# Nanobody variants against a Nesterenkonia MoaD/ThiS family protein

Target, a MoaD/ThiS family protein from Nesterenkonia: MGAVTVRLYAAAAEAAGTHQLSVELSSSPMALQQLLTELNETASVGRAPVADAGRVPSLERVCAQSSFLINGTRAPVSRGQVTIGDVVDVLPPFAGG

Starting nanobody, numbered sequentially along the chain: QVQLQESGGGLVQAGGSLRLSCAVSGSISSFSALDWYRQAPGKQRELVASLTNDRLTVYADSVKGRFTITRDNAKNTVYLQMNSLKPEDTAVYYCHAGRRGPYDPGIRYDYWGQGTQVTVSS

The two are predicted to dock like this:
Amino acid sequence: MGAVTVRLYAAAAEAAGTHQLSVELSSSPMALQQLLTELNETASVGRAPVADAGRVPSLERVCAQSSFLINGTRAPVSRGQVTIGDVVDVLPPFAGG
Amino acid sequence: QVQLQESGGGLVQAGGSLRLSCAVSGSISSFSALDWYRQAPGKQRELVASLTNDRLTVYADSVKGRFTITRDNAKNTVYLQMNSLKPEDTAVYYCHAGRRGPYDPGIRYDYWGQGTQVTVSS
């Protein structure tokens, strides 16, 4: 209670190194766009300290091409809102094939 | 340039606690992300915990409820309190700080420490 659950699928899970994050918000509700912008600051694997660039797409890059569900309902980034207790699914586009 | 130095790692028995520290050579308030990552041998580096813009505190599911990230702005230090440690927590732990450029927010600056080993024995 008091957190948003972010579930990461396929390339998003690979980029973050985990399938699920528990995100504690300082204030609720939060715009979906803001959550994603903030999360990409923290959940990015980023460049490793030298020679590792580009081997795994950053979470930021994956999210830019992804769809999002809030509690199972598609939410456009421009209008979505998240509140404490919500589940956000991050769905990269490649899964359909 | 900005430098990050981790300390506090070591050998600890399962069920024990450790507190990691990350000393930052610049003001930590200038960073939008202050994080801990870990990497076990043969595994991908993974996010452990993050403080983001004073709005988000993020934990990987595997450490939720056991680890706590905090910071002390006066000391320019980030901490990771690790309780109820398990052998699965054995890894090199890295401090990370990130920020965007002041003139071009599309430019991202990432700073990493050298890492500190945490070994949890059964």
């Amino acid at each position: 209670m008091g957190a948003v659950t972010v579930r990461l699928y396929a390339a998003a899970a690979e980029a973050a190194g985990t399938h699920q994050l528990s995100v504690e918000l300082s204030s609720s509700p939060m715009a979906l766009q803001q959550l994603l912008t903030e999360l990409n600051e923290t959940a990015s694997v980023g460049r490793a300290p030298v020679a590792d660039a580009g081997r795994v797409p950053s979470l930021e890059r994956v999210c830019a091409q992804s769809s999002f569900l809030i509690n199972g309902t598609r939410a456009p980034v421009s209008r979505g809102q998240v509140t404490i207790g919500d589940v956000v699914d991050v769905l990269p586009p490649f899964a359909g094939g | 340039q900005v430098q990050l130095q981790e300390s506090g790692g070591g050998l600890v028995q399962a069920g024990g606690s450790l507190r990691l520290s990350c000393a930052v050579s610049g003001s930590i308030s200038s960073f939008s992300a202050l994080d801990w990552y870990r990497q076990a041998p043969g595994k991908q580096r993974e996010l452990v915990a993050s403080l983001t813009n004073d709005r988000l505190t993020v934990y990987a599911d595997s450490v939720k409820g056991r680890f706590t990230i905090t910071r002390d702005n006066a000391k320019n230090t980030v901490y990771l309190q690790m309780n109820s440690l398990k052998p699965e927590d054995t890894a090199v732990y890295y401090c990370h700080a990130g920020r965007r450029g002041p003139y071009d927010p599309g430019i991202r600056y990432d700073y990493w420490g050298q890492g500190t080993q945490v070994t949890v024995s059964s």

Every structure and binding outcome described here was computed, not measured.

## Arginine 55 to lysine, glycine 101 to aspartate

Changing arginine 55 to lysine in CDR2 and glycine 101 to aspartate in CDR3 gave a variant expected to be a stronger binder than the starting nanobody. Lys55 kept arginine's backbone hydrogen bonding to target Ser26 and its packing against target Glu38, but not the salt bridge. Position 101 made no lasting contact either way, and binder Arg108 lost its salt bridge to target Glu41. The contacts did not explain the gain. This variant became the reference, the design to beat.

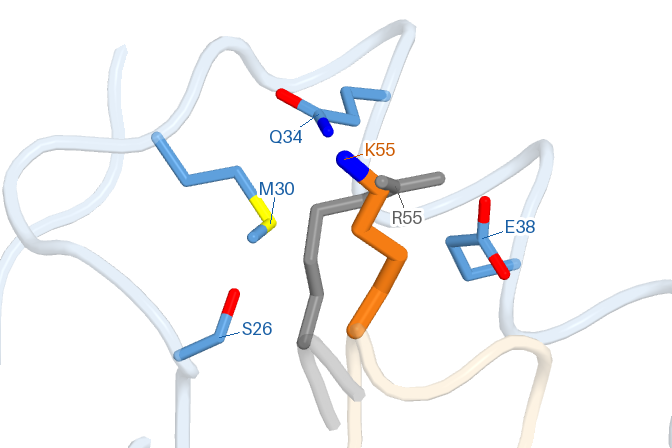
Arginine 55 to lysine near target Ser26, Met30, Gln34 and Glu38, with the old side chain gray, the new one orange and target residues blue. The close-ups each come from a single predicted structure, whose polar contacts are dashed; the description keeps to bonds found in a majority of the models.

## Threonine 52 to isoleucine, aspartate 54 to phenylalanine, tyrosine 59 to serine

With threonine 52 to isoleucine, aspartate 54 to phenylalanine and tyrosine 59 to serine, all in CDR2, the nanobody was expected to be a much weaker binder. Ile52 traded a hydrogen bond to target Glu38 for contact with target Leu39. Phe54 found no partner, and Ser59 lost tyrosine's packing on target Glu24. Binder Lys55 formed a salt bridge with Glu38 but let go of target Ser26, suggesting that the loop had shifted.

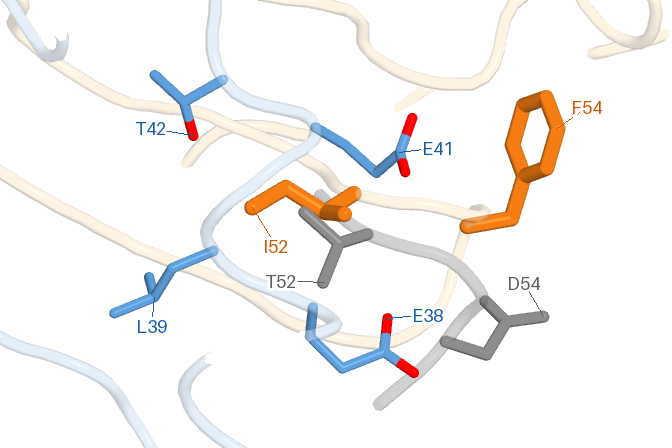
Threonine 52 to isoleucine and aspartate 54 to phenylalanine, with target Glu38, Leu39, Glu41 and Thr42.

## Threonine 52 to isoleucine, histidine 96 to phenylalanine

Pairing threonine 52 to isoleucine with histidine 96 to phenylalanine produced what was expected to be a much stronger binder. Ile52 again gave up the hydrogen bond and packed against target Glu38, Leu39 and Glu41. In CDR3, Phe96 reached target Ala43, where histidine had made no stable contact. Binder Gln44 and Asp54 gained hydrogen bonds to target Glu14 and Ser26, respectively. Added nonpolar contact plausibly helped, though neither mutation was isolated. Both entered the reference.

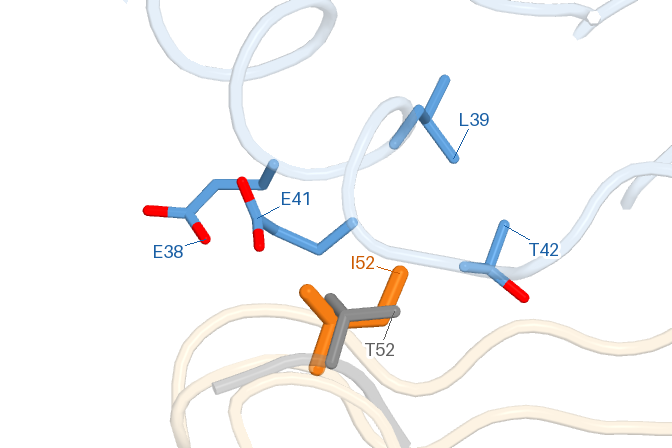
Threonine 52 to isoleucine beside target Glu38, Leu39, Glu41 and Thr42.

## Aspartate 35 to phenylalanine, asparagine 53 to serine

A much weaker binder was expected from aspartate 35 to phenylalanine in CDR1 together with asparagine 53 to serine in CDR2. No reliable complex emerged. In the reference, binder Asp35 hydrogen-bonded to target Thr42 and the Ala43 backbone, and binder Asn53 to target Glu38. Phenylalanine is bulky and lacks a polar group, while serine has a shorter reach than asparagine, so either could have been responsible.

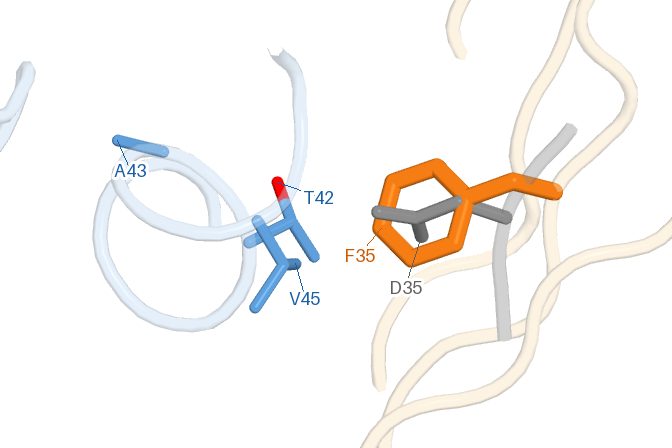
Aspartate 35 to phenylalanine, with target Thr42, Ala43 and Val45.

## Serine 50 to phenylalanine, threonine 57 to leucine

The CDR2 mutations serine 50 to phenylalanine and threonine 57 to leucine were expected to make a far weaker binder. The model could not place this variant with confidence. Binder Ser50 had only grazed target Thr42, and a ring may have been too large for that gap. Binder Thr57 had packed on target Glu24 and bonded to it through the backbone, which leucine could in principle also do.

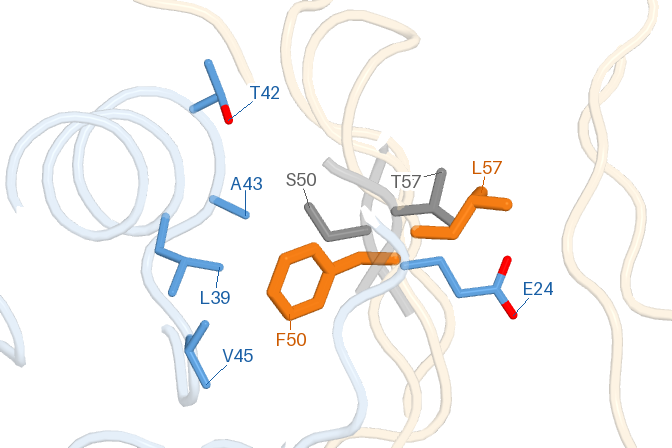
Threonine 57 to leucine and serine 50 to phenylalanine, with target Glu24, Leu39, Thr42, Ala43 and Val45.

## Serine 30 to arginine, threonine 57 to isoleucine, tyrosine 103 to glutamate

The variant carrying serine 30 to arginine, threonine 57 to isoleucine and tyrosine 103 to glutamate was expected to bind about as well as the reference, which stayed in place. Positions 30 in CDR1 and 103 in CDR3 had no persistent target contact before or after. Ile57 preserved the backbone bond and packing with target Glu24, so threonine's hydroxyl seemed dispensable. Binder Leu56 gained contact with target Leu25, while binder Arg100 lost a salt bridge to target Glu60.

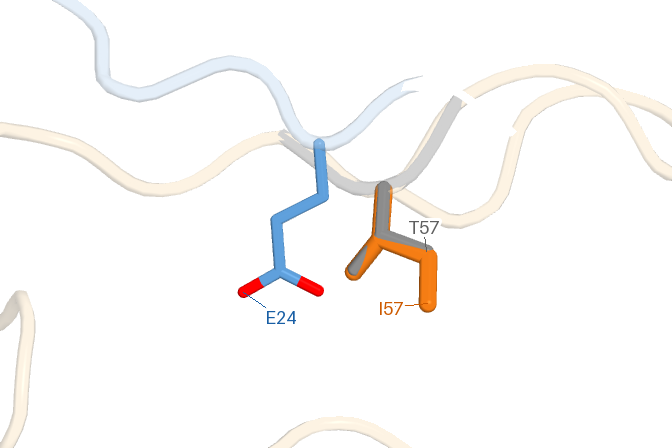
Threonine 57 to isoleucine next to target Glu24.

## Aspartate 35 to tyrosine, tyrosine 59 to histidine

Aspartate 35 to tyrosine, combined with tyrosine 59 to histidine, was expected to give a much weaker binder. Its position on the target was uncertain. Binder Tyr59 had paired with target Ser22 through the backbone and rested on target Glu24. This was the second aromatic replacement for binder Asp35 to accompany a large loss, hinting at limited room beside target Thr42 and Ala43.

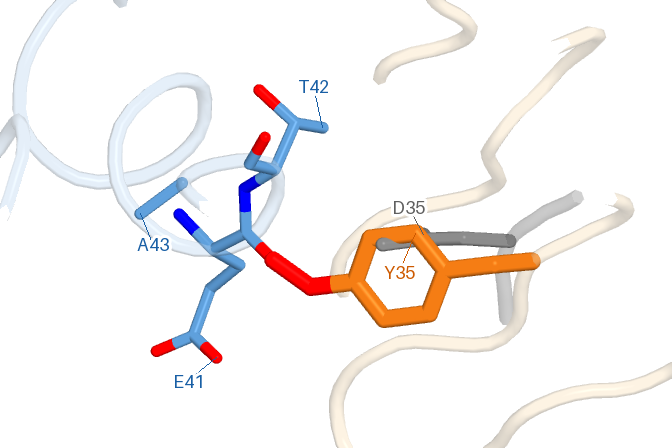
Aspartate 35 to tyrosine near target Glu41, Thr42 and Ala43.

## Serine 50 to glutamate, lysine 55 to arginine, valine 58 to isoleucine

After serine 50 to glutamate, lysine 55 to arginine and valine 58 to isoleucine, the nanobody was expected to be a far weaker binder. No dependable binding mode was found. Binder Lys55 had engaged target Ser26 and Glu38, and binder Val58 had sat against target Leu21 and Val23. Since the starting design had docked with Arg55, likelier causes were the larger, charged Glu50 beside target Thr42 or the added bulk of Ile58.

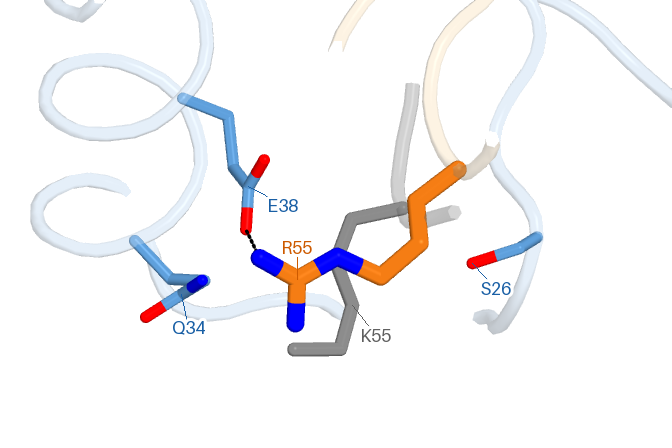
Lysine 55 to arginine, with target Ser26, Gln34 and Glu38.

## Threonine 57 to asparagine, phenylalanine 96 to valine

Expected binding was essentially unchanged by threonine 57 to asparagine and phenylalanine 96 to valine, and the reference was retained. Asn57 maintained the backbone bond and packing with target Glu24, whereas Val96 only brushed target Ala43. Binder Arg108 exchanged a hydrogen bond to target Asn40 for a salt bridge to target Glu41, and binder Trp112 lost contact with Ala43. The ring at position 96 appeared not to be essential.

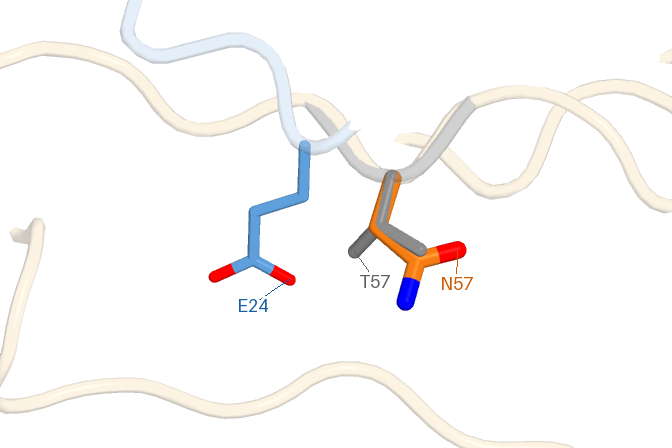
Threonine 57 to asparagine beside target Glu24.

## Serine 32 to alanine, aspartate 101 to glycine

Mutating serine 32 to alanine in CDR1 and aspartate 101 to glycine yielded a variant expected to be a much weaker binder. It could not be docked convincingly. Alanine lacks the hydroxyl with which binder Ser32 could bond to target Glu41. Binder Asp101 had no regular target partner, but glycine might have loosened CDR3. The two effects could not be separated.

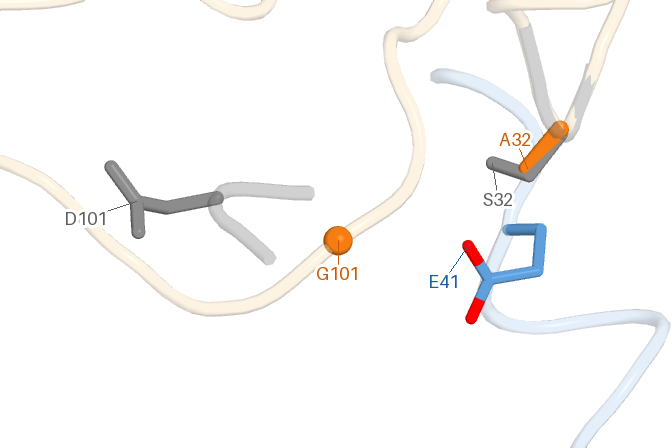
Serine 32 to alanine and aspartate 101 to glycine, overlaid on the reference pose, with target Glu41.

## Threonine 57 to isoleucine, phenylalanine 96 to histidine, glycine 106 to serine

A stronger binder was expected from threonine 57 to isoleucine, phenylalanine 96 to histidine and glycine 106 to serine. Ile57 held target Glu24 as threonine had, His96 still touched target Ala43, and position 106 in CDR3 stayed clear of the target. The new contacts lay elsewhere: binder Leu47 made a backbone bond with target Ala16, binder Ser50 hydrogen-bonded to target Thr42, and binder Asp110 met target Arg47. The whole nanobody may have settled more closely, though no single mutation could be credited. This variant became the reference.

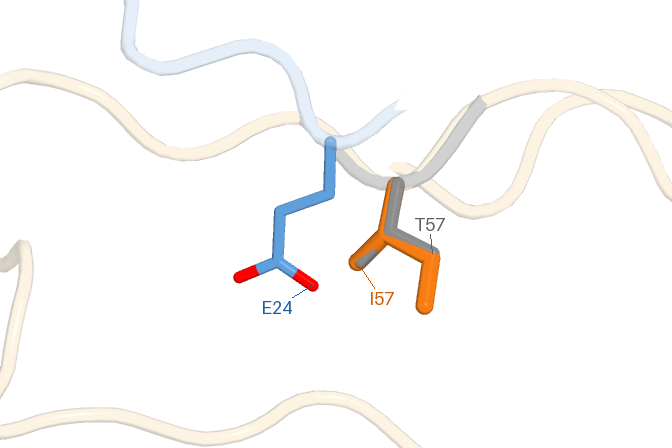
Threonine 57 to isoleucine against target Glu24.

## Serine 32 to proline, leucine 56 to tyrosine

The variant with serine 32 to proline and leucine 56 to tyrosine was expected to be a far weaker binder. Pro32 lost the hydrogen bond to target Glu41. In CDR2, Leu56 had nestled among target Val23, Met30, Leu35, Glu38 and Leu39, but Tyr56 reached only Met30 and Glu38. Its flat ring with a polar tip probably fitted this largely hydrophobic pocket poorly. Binder Asp35 and Leu47 also lost their hydrogen bonds to the target.

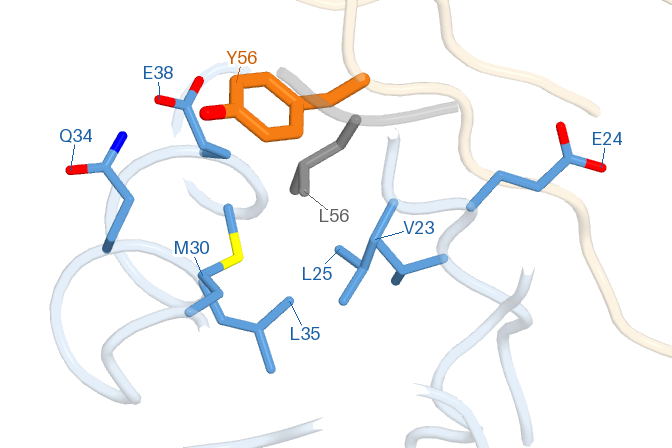
Leucine 56 to tyrosine among target Val23, Leu25, Met30, Leu35 and Glu38.

## Aspartate 35 to glycine, leucine 56 to isoleucine

Aspartate 35 to glycine with leucine 56 to isoleucine was expected to give an equally good binder, so the reference stood. Ile56 kept all of leucine's pocket contacts and added target Leu25. Gly35 gave up the bonds to target Thr42 and Ala43, while binder Tyr37 and Arg45 gained contact with target Val45. Either the bonds from Asp35 mattered little or the new packing offset their loss.

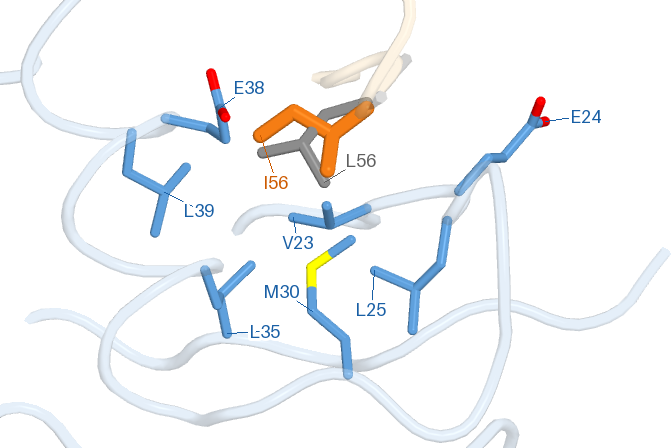
Leucine 56 to isoleucine, with target Val23, Leu25, Met30, Leu35, Glu38 and Leu39.

## Isoleucine 57 to proline, valine 58 to phenylalanine, tyrosine 59 to leucine

Together, isoleucine 57 to proline, valine 58 to phenylalanine and tyrosine 59 to leucine were expected to make a much weaker binder. The prediction settled on no trustworthy arrangement. This stretch of CDR2 had run alongside a target strand, with backbone bonds to Glu24 and Ser22. Proline has no backbone NH to donate and could have broken that pairing, while Phe58 may have crowded target Leu21 and Val23.

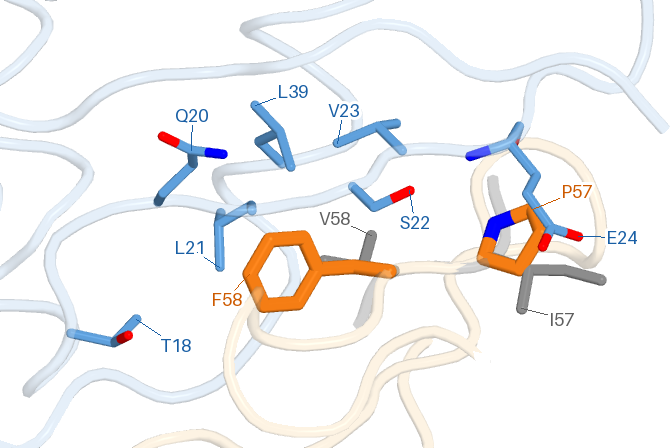
Valine 58 to phenylalanine and isoleucine 57 to proline, overlaid on the reference pose, with target Leu21, Ser22, Val23, Glu24 and Leu39.

## Lysine 55 to tyrosine, arginine 108 to glutamine

Substituting lysine 55 to tyrosine and arginine 108 to glutamine left a nanobody expected to be a far weaker binder, with no well-defined complex. Binder Lys55 had lain against target Glu38. In CDR3, Arg108 had bonded to the backbone of target Asn40 and Glu41, despite sitting near the like-charged target Arg47. Removing two positive charges from beside this acidic helix may have been costly.

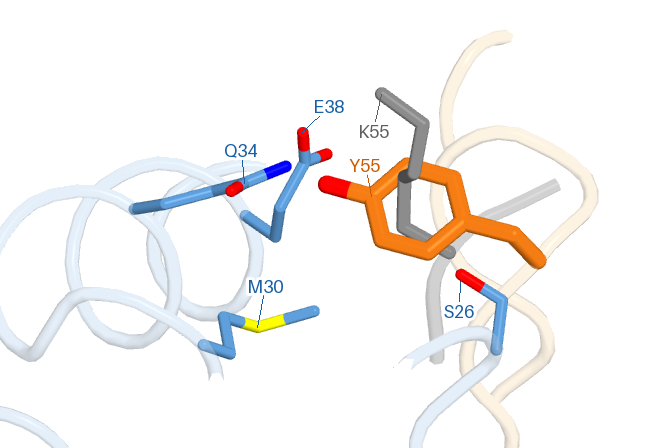
Lysine 55 to tyrosine, overlaid on the reference pose, with target Ser26, Met30, Gln34 and Glu38.

## Asparagine 53 to tyrosine, lysine 55 to arginine

The combination of asparagine 53 to tyrosine and lysine 55 to arginine was expected to be a weaker binder. Tyr53 replaced a hydrogen bond to target Glu38 with packing on Glu38 and Glu41. Arg55 formed a salt bridge with Glu38 but lost part of its bonding to target Ser26. Hydrogen bonds from binder Asp35, Ser50 and Trp112 also disappeared, and the new contacts apparently did not compensate.

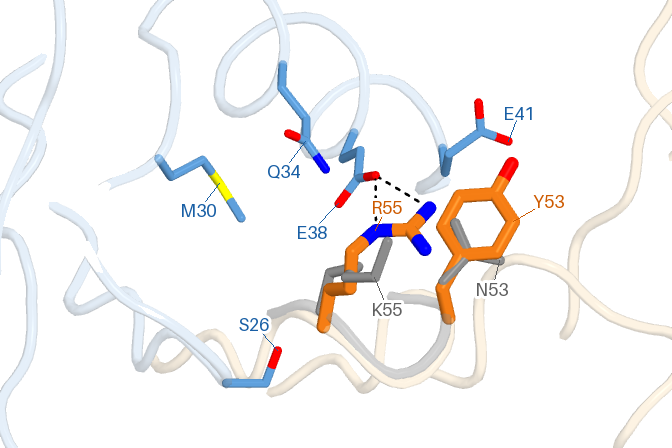
Lysine 55 to arginine and asparagine 53 to tyrosine, with target Ser26, Gln34, Glu38 and Glu41.

## Lysine 55 to arginine, leucine 56 to valine

When lysine 55 to arginine was paired with leucine 56 to valine, a much weaker binder was expected. Arg55 kept the bonds to target Ser26 and added the salt bridge to target Glu38. Val56, however, touched only Glu38, losing target Val23, Met30, Leu35 and Leu39. Given that isoleucine had been tolerated, valine was probably too short to fill the pocket.

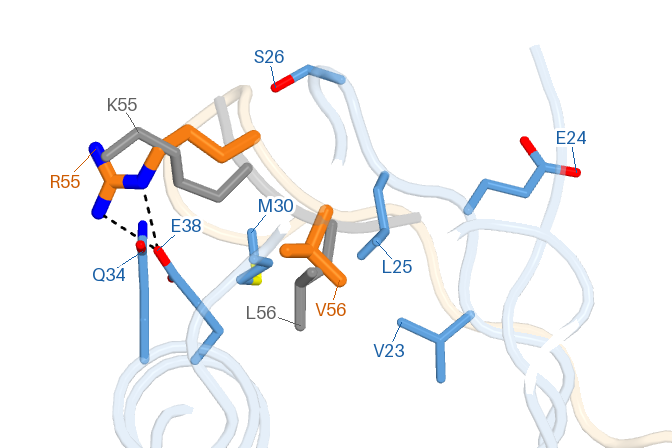
Leucine 56 to valine and lysine 55 to arginine, with target Val23, Ser26, Met30 and Glu38.

## Leucine 56 to arginine, isoleucine 57 to asparagine, aspartate 110 to tryptophan

Leucine 56 to arginine, isoleucine 57 to asparagine and aspartate 110 to tryptophan gave a variant expected to be a much weaker binder. Arg56 gained a salt bridge to target Glu38 but lost target Leu35 and Leu39, and both it and Asn57 made new hydrogen bonds to target Glu24. In CDR3, Trp110 packed on target Glu41, Thr42 and Ala43 in place of aspartate's salt bridge to target Arg47. Charge at the hydrophobic pocket and the loss of that bridge were both plausible causes.

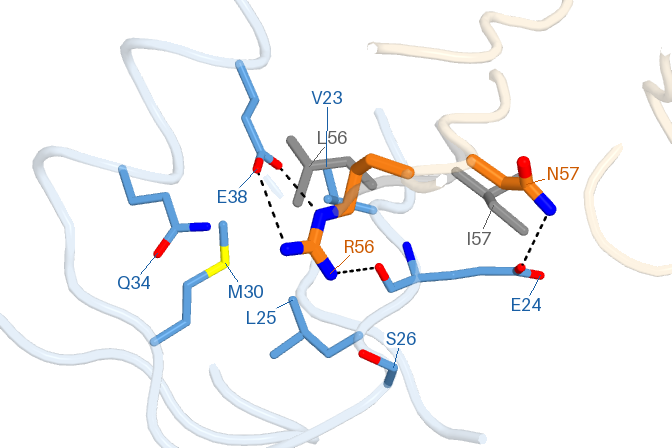
Leucine 56 to arginine and isoleucine 57 to asparagine, with target Val23, Glu24, Met30 and Glu38.

## The resulting design

The best design overall was the reference established by threonine 57 to isoleucine, phenylalanine 96 to histidine and glycine 106 to serine. It differed from the start by Ile52, Lys55, Ile57, Asp101 and Ser106. Its interface was modelled with confidence, and it was expected to be a much stronger binder than the starting nanobody.

Final sequence: QVQLQESGGGLVQAGGSLRLSCAVSGSISSFSALDWYRQAPGKQRELVASLINDKLIVYADSVKGRFTITRDNAKNTVYLQMNSLKPEDTAVYYCHAGRRDPYDPSIRYDYWGQGTQVTVSS

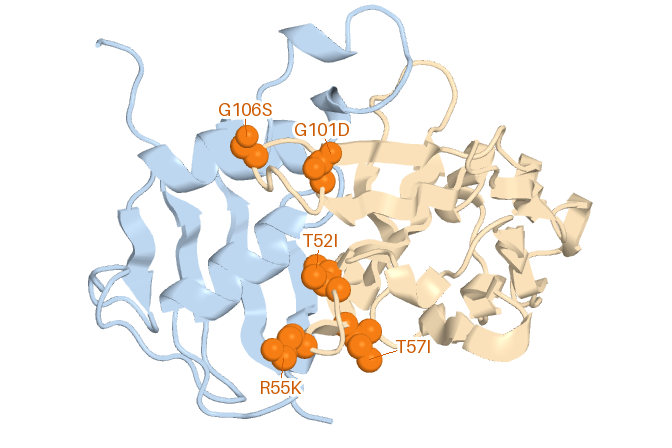
The final complex, with the target pale blue, the binder pale orange and side chains that differ from the start as orange spheres.

## What the predictions favored

The predictions favored an interface centered on CDR2, with the backbone of binder residues 55, 57 and 59 paired to target Ser26, Glu24 and Ser22. Position 57 accepted threonine, isoleucine or asparagine. Position 56 was best served by leucine or isoleucine, filling the pocket of target Val23, Met30, Leu35 and Leu39. Binder Ile52 and Val58 supplied compact nonpolar packing on either side.

Around target Glu38 and Glu41, the favored designs offered hydrogen-bond donors at binder Ser32 and Asn53 and positive charges at binder Lys55, Arg100 and Arg108. Binder Asp110 complemented target Arg47, and small side chains at binder positions 35 and 50 suited the surface near target Thr42.

Most mutations were tested in combination, so the cautions are inferences. The predictions argued against bulky residues at binder positions 35, 50 and 58, proline in the paired strand, and short, aromatic or charged residues at position 56. An extra salt bridge to target Glu38 never made up for lost pocket packing or backbone pairing.